User: The target is the ACT domain of GTP pyrophosphokinase from Photobacterium angustum.

Target sequence: TVRVTASERNGLLKELTNTLMNEKVKVAGMKSRVDYKKQMSIMDFELELTDLEVLGRVLKRIEQVKDVAEAKRLYG

Starting antibody Fv, with heavy (HC) and light (LC) chains each numbered sequentially: VH: QVQLVQSGAEVKKPGASVKVSCKAFGYTFGDYLIHWVRQAPGQGLEWVGWIYPLLGLTNYAQKFQGRVTMTRDTSISTAYMELSRLRSDDTAVYYCARMDLGYDSPSLMDYWGQGTMVTVSS VL: DIQMTQSPSSVSASVGDRVTIACRASQNVNNYLNWYQQRPGKAPQLLIYAASNLQSGVPSRFSGSGSGTDFTLTINSLQPEDFATYYCQQLSISGSTFGGGTKLEIK

A model of the two together, with the target as the first chain:
């Protein structure tokens, strides 16, 4: 699971999923919540990956998306 | 011109399932969320969930988790909502509505289907 | 889950009147608040988005205001076609909640 924390905006889902598709990563699921007070979106993507180098590249690409503050792997 | 056209009315018995369709015209089907919203007779609007047709990703209201399944067939620009283990309080008009996901697009439902009446009666 | 409380539940008014409908969110939703009009037997139609923006084709007698938790829809100089039910809505990709509705009836 990869958690993306970003400044909230409507188009963020489309940009993040396009980034994942461009890296040829299959998205198996997604959960999201919005902290409206802080204007932050938290999105947990379930990815079909077997290679840690791909994961590392994906995380860096996601962090390059405008308004994204952090992208990280969730353990467990 | 954008249009969402839904399947016809359904009458079901408690315990059965119903599958409602929503066919999209006049826009790129995969690029917009399709929301499902229901309205029991004389009652207000209740959000059921959405599907992102490009990827088949879904998000369901907690109340419907485990009973609702949303799918799509991109080759015919059609979204589906299936509700299982029906009970009398599932009687409602079920609407589909689209939401633009563009970069600067506001969160809104601009086009709605005409609604599908689902009646659950013993 | 965000709760949306809409008041009043119904209002009687005459053509030419000004009507104000309130919507309160249980937590801060910034300006992610929409207003819909629904005529009997018809699908809802979008009136106002992002709290205060008029949807294309909606008459200027409709206006919205507010942010955070308290929002208002105002209809100036009611017309016969405005007698309908109105709903506020909080909406994001994480989900949506509608207010309970306000039925606007002719006096």
């Amino acid at each position: 699971t990869v958690r993306v924390t970003a400044s909230e905006r409507n188009g963020l889902l489309k940009e993040l999923t396009n980034t994942l598709m461009n890296e040829k990563v299959k998205v198996a699921g997604m959960k999201s919540r919005v902290d409206y007070k802080k204007q932050m979106s938290i999105m947990d993507f379930e990815l079909e990956l077997t290679d840690l180098e791909v994961l590392g590249r994906v995380l860096k690409r996601i962090e390059q998306v405008k308004d994204v503050a952090e992208a990280k792997r969730l353990y467990g | 011109q954008v249009q969402l056209v839904q399947s016809g009315a359904e009458v079901k018995k408690p315990g059965a399932s119903v599958k409602v369709s929503c066919k999209a015209f006049g826009y790129t089907f995969g690029d917009y969320l399709i929301h499902w919203v229901r309205q029991a007779p004389g009652q207000g609007l209740e959000w059921v969930g959405w599907i992102y047709p490009l990827l088949g990703l879904t998000n369901y209201a907690q109340k419907f988790q485990g009973r609702v399944t949303m799918t799509r067939d991109t080759s015919i620009s059609t979204a589906y909502m299936e509700l299982s283990r029906l009970r009398s309080d599932d009687t409602a008009v079920y609407y589909c509505a689209r939401m633009d996901l563009g970069y600067d697009s506001p969160s809104l439902m601009d086009y709605w289907g005409q609604g599908t009446m689902v009646t659950v009666s013993s | 889950d965000i709760q949306m409380t809409q008041s009043p539940s119904s209002v009687s008014a005459s053509v030419g009147d000004r009507v104000t409908i309130a919507c309160r969110a249980s937590q801060n939703v910034n300006n992610y608040l929409n207003w819909y009009q629904q005529r009997p037997g018809k699908a809802p139609q979008l009136l106002i988005y992002a709290a205060s923006n008029l949807q294309s084709g909606v008459p200027s007698r409709f206006s919205g205001s507010g942010s955070g938790t308290d929002f208002t829809l105002t209809i100036n100089s009611l017309q016969p076609e405005d007698f309908a039910t109105y709903y506020c809505q909080q909406l994001s990709i994480s989900g949506s909640t509608f207010g309970g509705g306000t039925k606007l009836e002719i006096k």

Expert: The structures and binding effects described here may be plausible, but all are computed, not measured.

User: What does HC Y103N do?

Expert: HC Y103N leaves predicted binding about the same. In CDR-H3, Tyr103 lies against target Arg9 and Glu15 and hydrogen-bonds to target Lys66. Asparagine trades these for a hydrogen bond to Arg9, while LC Ser94 gains one to target Ser32, which may compensate. The start remains the working design.

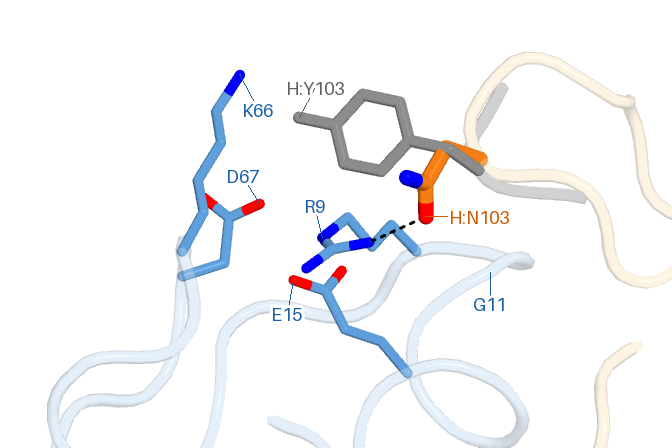
HC Y103N, with the old side chain gray, the new one orange, and target residues including Arg9, Glu15 and Lys66 blue. The close-ups each come from a single predicted structure, whose polar contacts are dashed; a bond that most other predictions lack is treated as absent in the text.

User: And HC S105A, in the same loop?

Expert: This candidate scores level with the working design and is set aside. HC position 105 bonds to target Asn10 through its backbone, which alanine does too, so the hydroxyl seems dispensable. HC Ser107 loses its bond to Asn10, and LC Ser94 gains one to target Ser32.

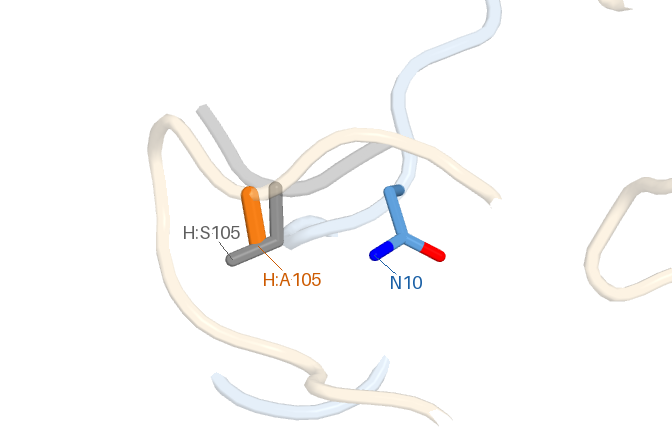
HC S105A beside target Asn10.

User: How does HC G102V fare?

Expert: It is expected to hurt, so glycine stays. Both residues only graze target Asn10 and Gly11, and the contacts do not explain the loss. A branched valine may restrict a CDR-H3 shape that glycine allows.

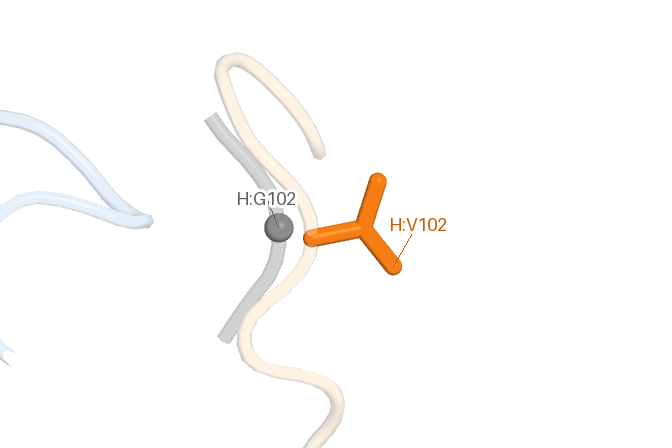
HC G102V, with no target residue near enough to draw.

User: What about HC Y52Q in CDR-H2?

Expert: The modelled interaction gets weaker, and tyrosine is retained. Its ring rests on Leu13 and Thr17 of a target helix, which glutamine hardly reaches. New contacts elsewhere, including a salt bridge from HC Asp31 to target Lys14, apparently cannot replace that packing and the lost bond from the HC Asp100 backbone to target Asn10.

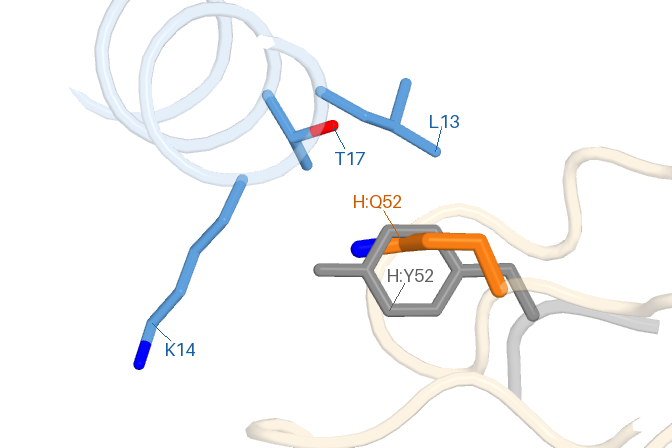
HC Y52Q with target Leu13, Lys14 and Thr17.

User: What happens with HC M99S and HC S105H together?

Expert: The pair brings a large predicted loss and is dropped. In the working design, HC Met99 brushes target Asn10 and the HC Ser105 backbone bonds to it. The candidate cannot be placed reliably on the target, so its contacts are unknown, and this result alone cannot divide the blame.

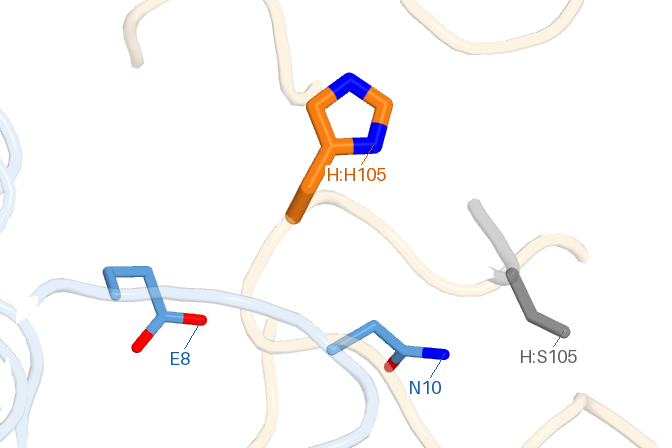
HC S105H, laid onto the working design's pose, near target Glu8 and Asn10.

User: On the light chain, what does LC N28E do?

Expert: Predicted binding hardly moves, and the swap is not kept. Asn28 in CDR-L1 skims target Tyr36; glutamate skims both Tyr36 and target Gln39, with no salt bridge for its charge. The bond from HC Ser107 to target Asn10 also disappears.

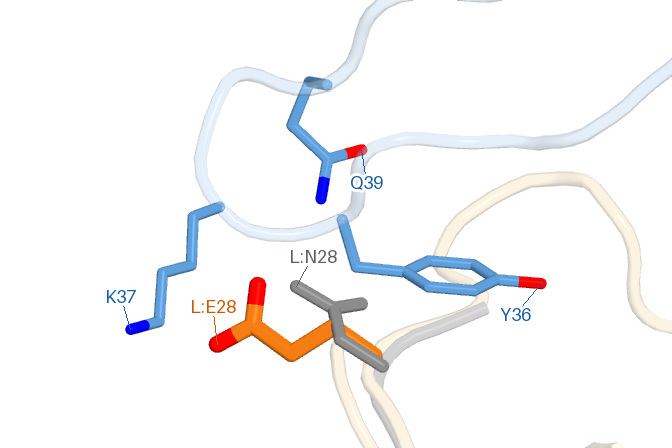
LC N28E near target Tyr36, Lys37 and Gln39.

User: And HC L57T?

Expert: It scores below the working design, which keeps leucine. This CDR-H2 residue covers target Val27 and Gly29, whereas threonine sits against Gly29 and Met30, and HC Leu55 loses its packing with target Met21. A smaller, more polar side chain probably suits this hydrophobic patch less well.

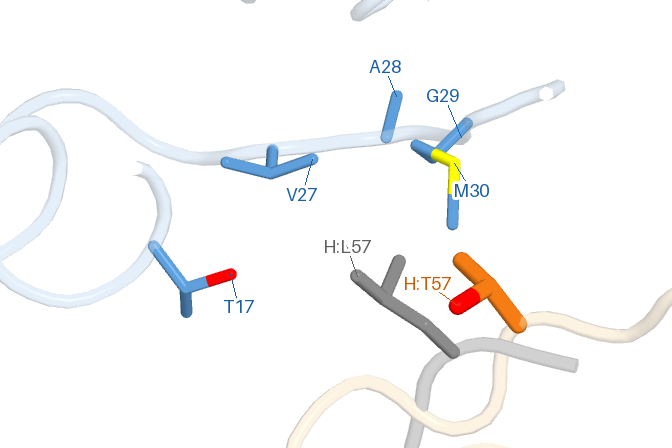
HC L57T with target residues including Val27, Gly29 and Met30.

User: What does HC M99S do alone?

Expert: It gives a predicted loss, though a smaller one than with HC S105H, and is discarded. Methionine's light touch on target Asn10 gives way to no lasting contact. HC Ser107 lets go of Asn10, and HC Leu101 replaces HC Tyr52 against target Leu13. The longer side chain may help support CDR-H3.

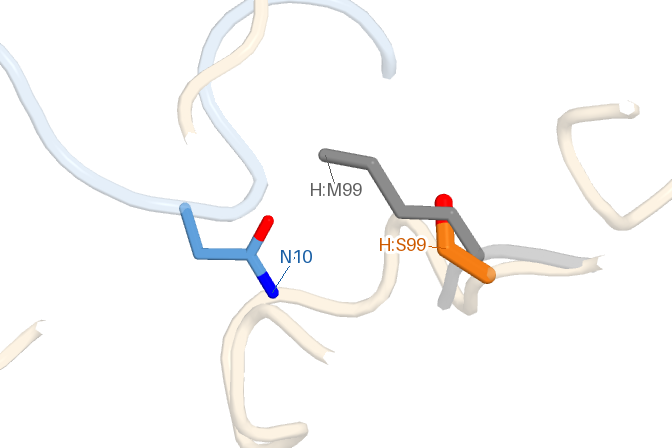
HC M99S near target Asn10.

User: How about HC S107T?

Expert: The modelled interaction is essentially unchanged, so serine stays. Its hydrogen bond to target Asn10 becomes a glancing contact with threonine, suggesting that this particular bond contributes little.

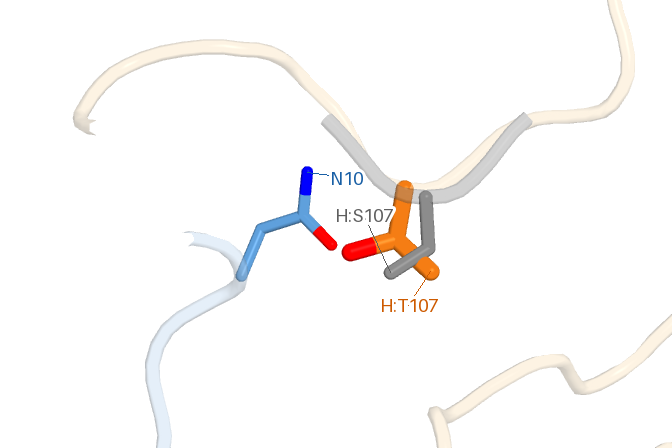
HC S107T beside target Asn10.

User: And HC Y103H?

Expert: This candidate scores about even and is not carried forward. Histidine hydrogen-bonds to target Glu15 in place of tyrosine's contacts with Arg9, Glu15 and Lys66, and LC Ser94 again bonds to target Ser32. As with asparagine, a different polar contact seems to suffice.

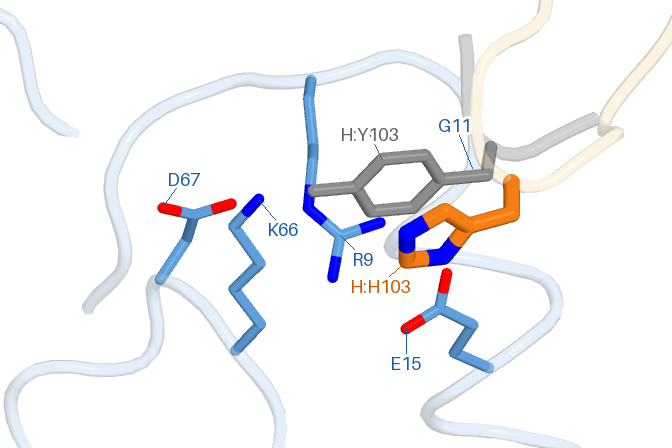
HC Y103H among target residues including Arg9, Glu15 and Lys66.

User: What does LC S92V do in CDR-L3?

Expert: The modelled interaction gets stronger, and LC S92V enters the working design. Serine hydrogen-bonds to target Tyr36, while valine instead leans on target Glu8. Target Asn10 gains a bond from the HC Pro106 backbone and loses that from HC Ser107. Glutamate has a nonpolar stem beneath its charge, which may explain why valine suits this spot.

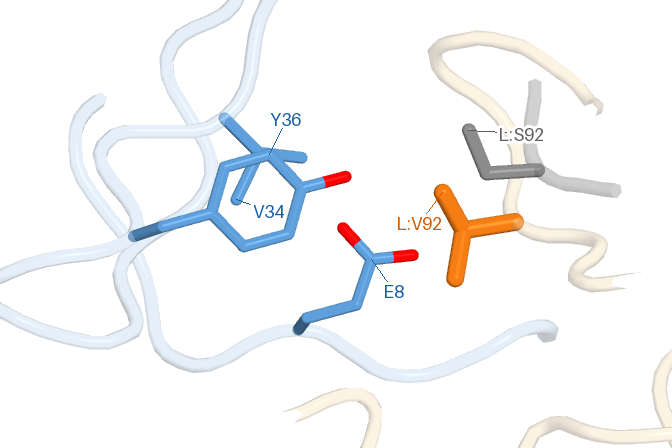
LC S92V with target Glu8, Val34 and Tyr36.

User: On that background, what about HC M99Q?

Expert: The swap is expected to hurt here and is left out. Glutamine, like methionine, only brushes target Asn10. The bond from HC Pro106 to Asn10 goes, while other binder backbone bonds form to target Glu8, Asn10 and Gly11. These contacts do not readily explain the loss.

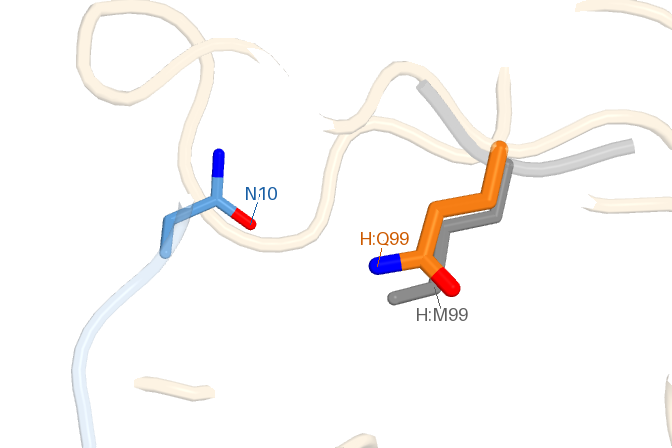
HC M99Q near target Asn10.

User: And LC Y32N?

Expert: It brings a predicted gain and joins LC S92V in the working design. Tyr32 in CDR-L1 presses against target Glu8 and bonds to its backbone; asparagine scarcely reaches it, and HC Ser107 regains its bond to target Asn10. Less direct contact is not an obvious benefit, but removing the ring may ease crowding around Glu8.

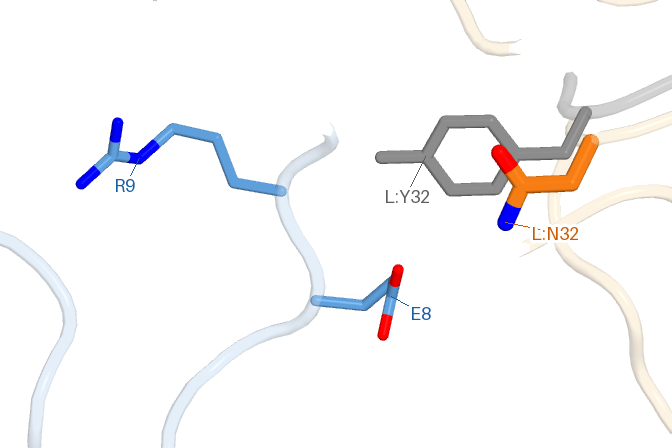
LC Y32N beside target Glu8 and Arg9.

User: What about HC M99Q combined with LC S96A?

Expert: The candidate scores above the working design, and both swaps are kept. HC Met99 by now rests against target Asn10, and glutamine turns that into a hydrogen bond, a natural pairing of amides. LC position 96 has no stable target contact either way. Among other shifts, HC Leu33 replaces HC Tyr52 against target Leu13, and LC Gln90 bonds to target Tyr36. Neither swap can take sole credit: glutamine's earlier loss comes without LC Y32N or LC S96A, so its effect may depend on its surroundings.

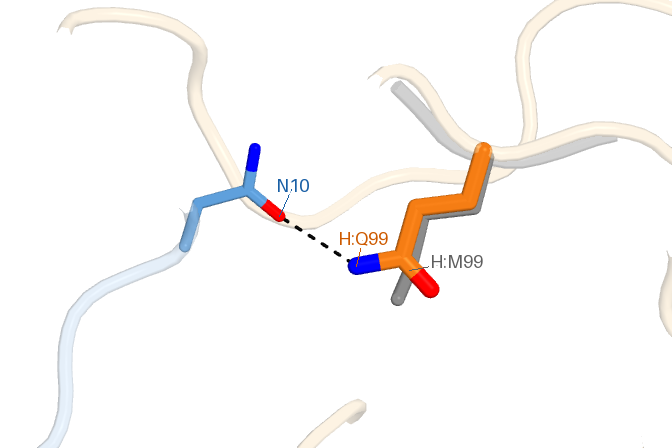
HC M99Q, from the paired swap, beside target Asn10.

User: How does HC S107Y fare?

Expert: The modelled interaction gets weaker, so serine remains. In place of serine's bond to target Asn10, tyrosine lies across Glu8, Arg9 and Asn10, bonding to Glu8 and the Arg9 backbone. Packing shifts elsewhere, and LC Ile93 loses its hold on Glu8. Since threonine is tolerated in an earlier candidate, the ring's bulk may be the problem, despite its added contacts.

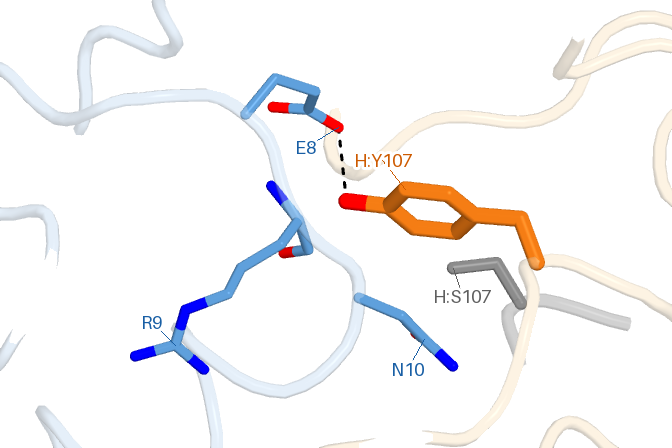
HC S107Y with target Glu8, Arg9 and Asn10.

User: And HC N59Q?

Expert: No real change is predicted, and the working design stands. Asn59 in CDR-H2 grazes target Met30 and Ser32, while the longer glutamine bonds to Ser32's side chain and backbone. LC Ser94 loses its own backbone bond to Ser32, so one partner may simply replace another.

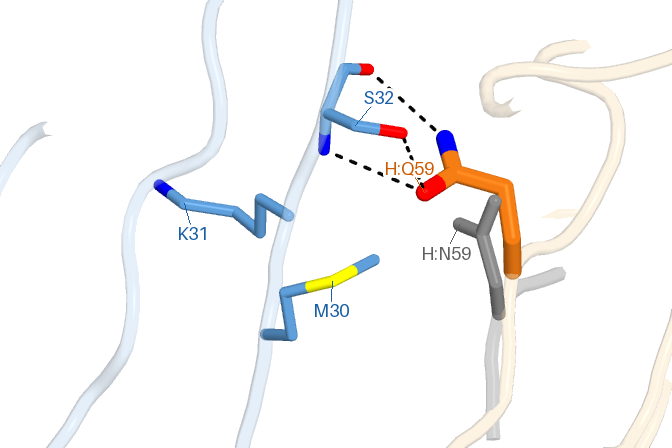
HC N59Q near target Met30, Lys31 and Ser32.

User: Which design comes out best overall?

Expert: The one carrying HC M99Q, LC Y32N, LC S92V and LC S96A. It scores far above the start, with a confidently predicted interface.

Its sequence: VH: QVQLVQSGAEVKKPGASVKVSCKAFGYTFGDYLIHWVRQAPGQGLEWVGWIYPLLGLTNYAQKFQGRVTMTRDTSISTAYMELSRLRSDDTAVYYCARQDLGYDSPSLMDYWGQGTMVTVSS VL: DIQMTQSPSSVSASVGDRVTIACRASQNVNNNLNWYQQRPGKAPQLLIYAASNLQSGVPSRFSGSGSGTDFTLTINSLQPEDFATYYCQQLVISGATFGGGTKLEIK

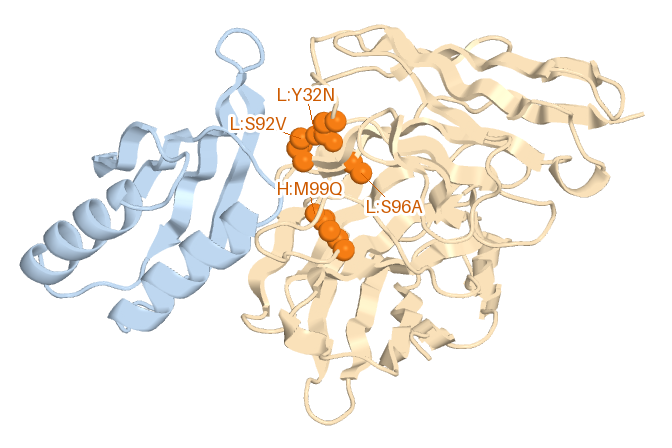
The final complex, with the target pale blue, the binder pale orange and side chains that differ from the start as orange spheres.

User: What does this target want from a binder?

Expert: The predictions favor hydrophobic cover for target Leu13, Thr17, Met21 and Met30, supplied by HC Leu33, Trp50, Leu54, Leu55 and Leu57 and LC Ile93. They favor polar partners for target Asn10: HC Gln99, in its final surroundings, HC Ser107, and the backbones of HC Asp100 and Ser105. Near target Glu8, they prefer compact, nonpolar valine at LC 92 and asparagine over tyrosine at LC 32. Hydrogen bonds from LC Asn30, Gln90 and the Ser94 backbone reach target Gln39, Tyr36 and Ser32, respectively.

HC 103 tolerates other polar residues. The predictions argue against trading HC Tyr52 or Leu57 for smaller polar side chains, putting valine at HC 102, shortening HC 99 to serine, especially alongside histidine at HC 105, or placing a bulky ring at HC 107.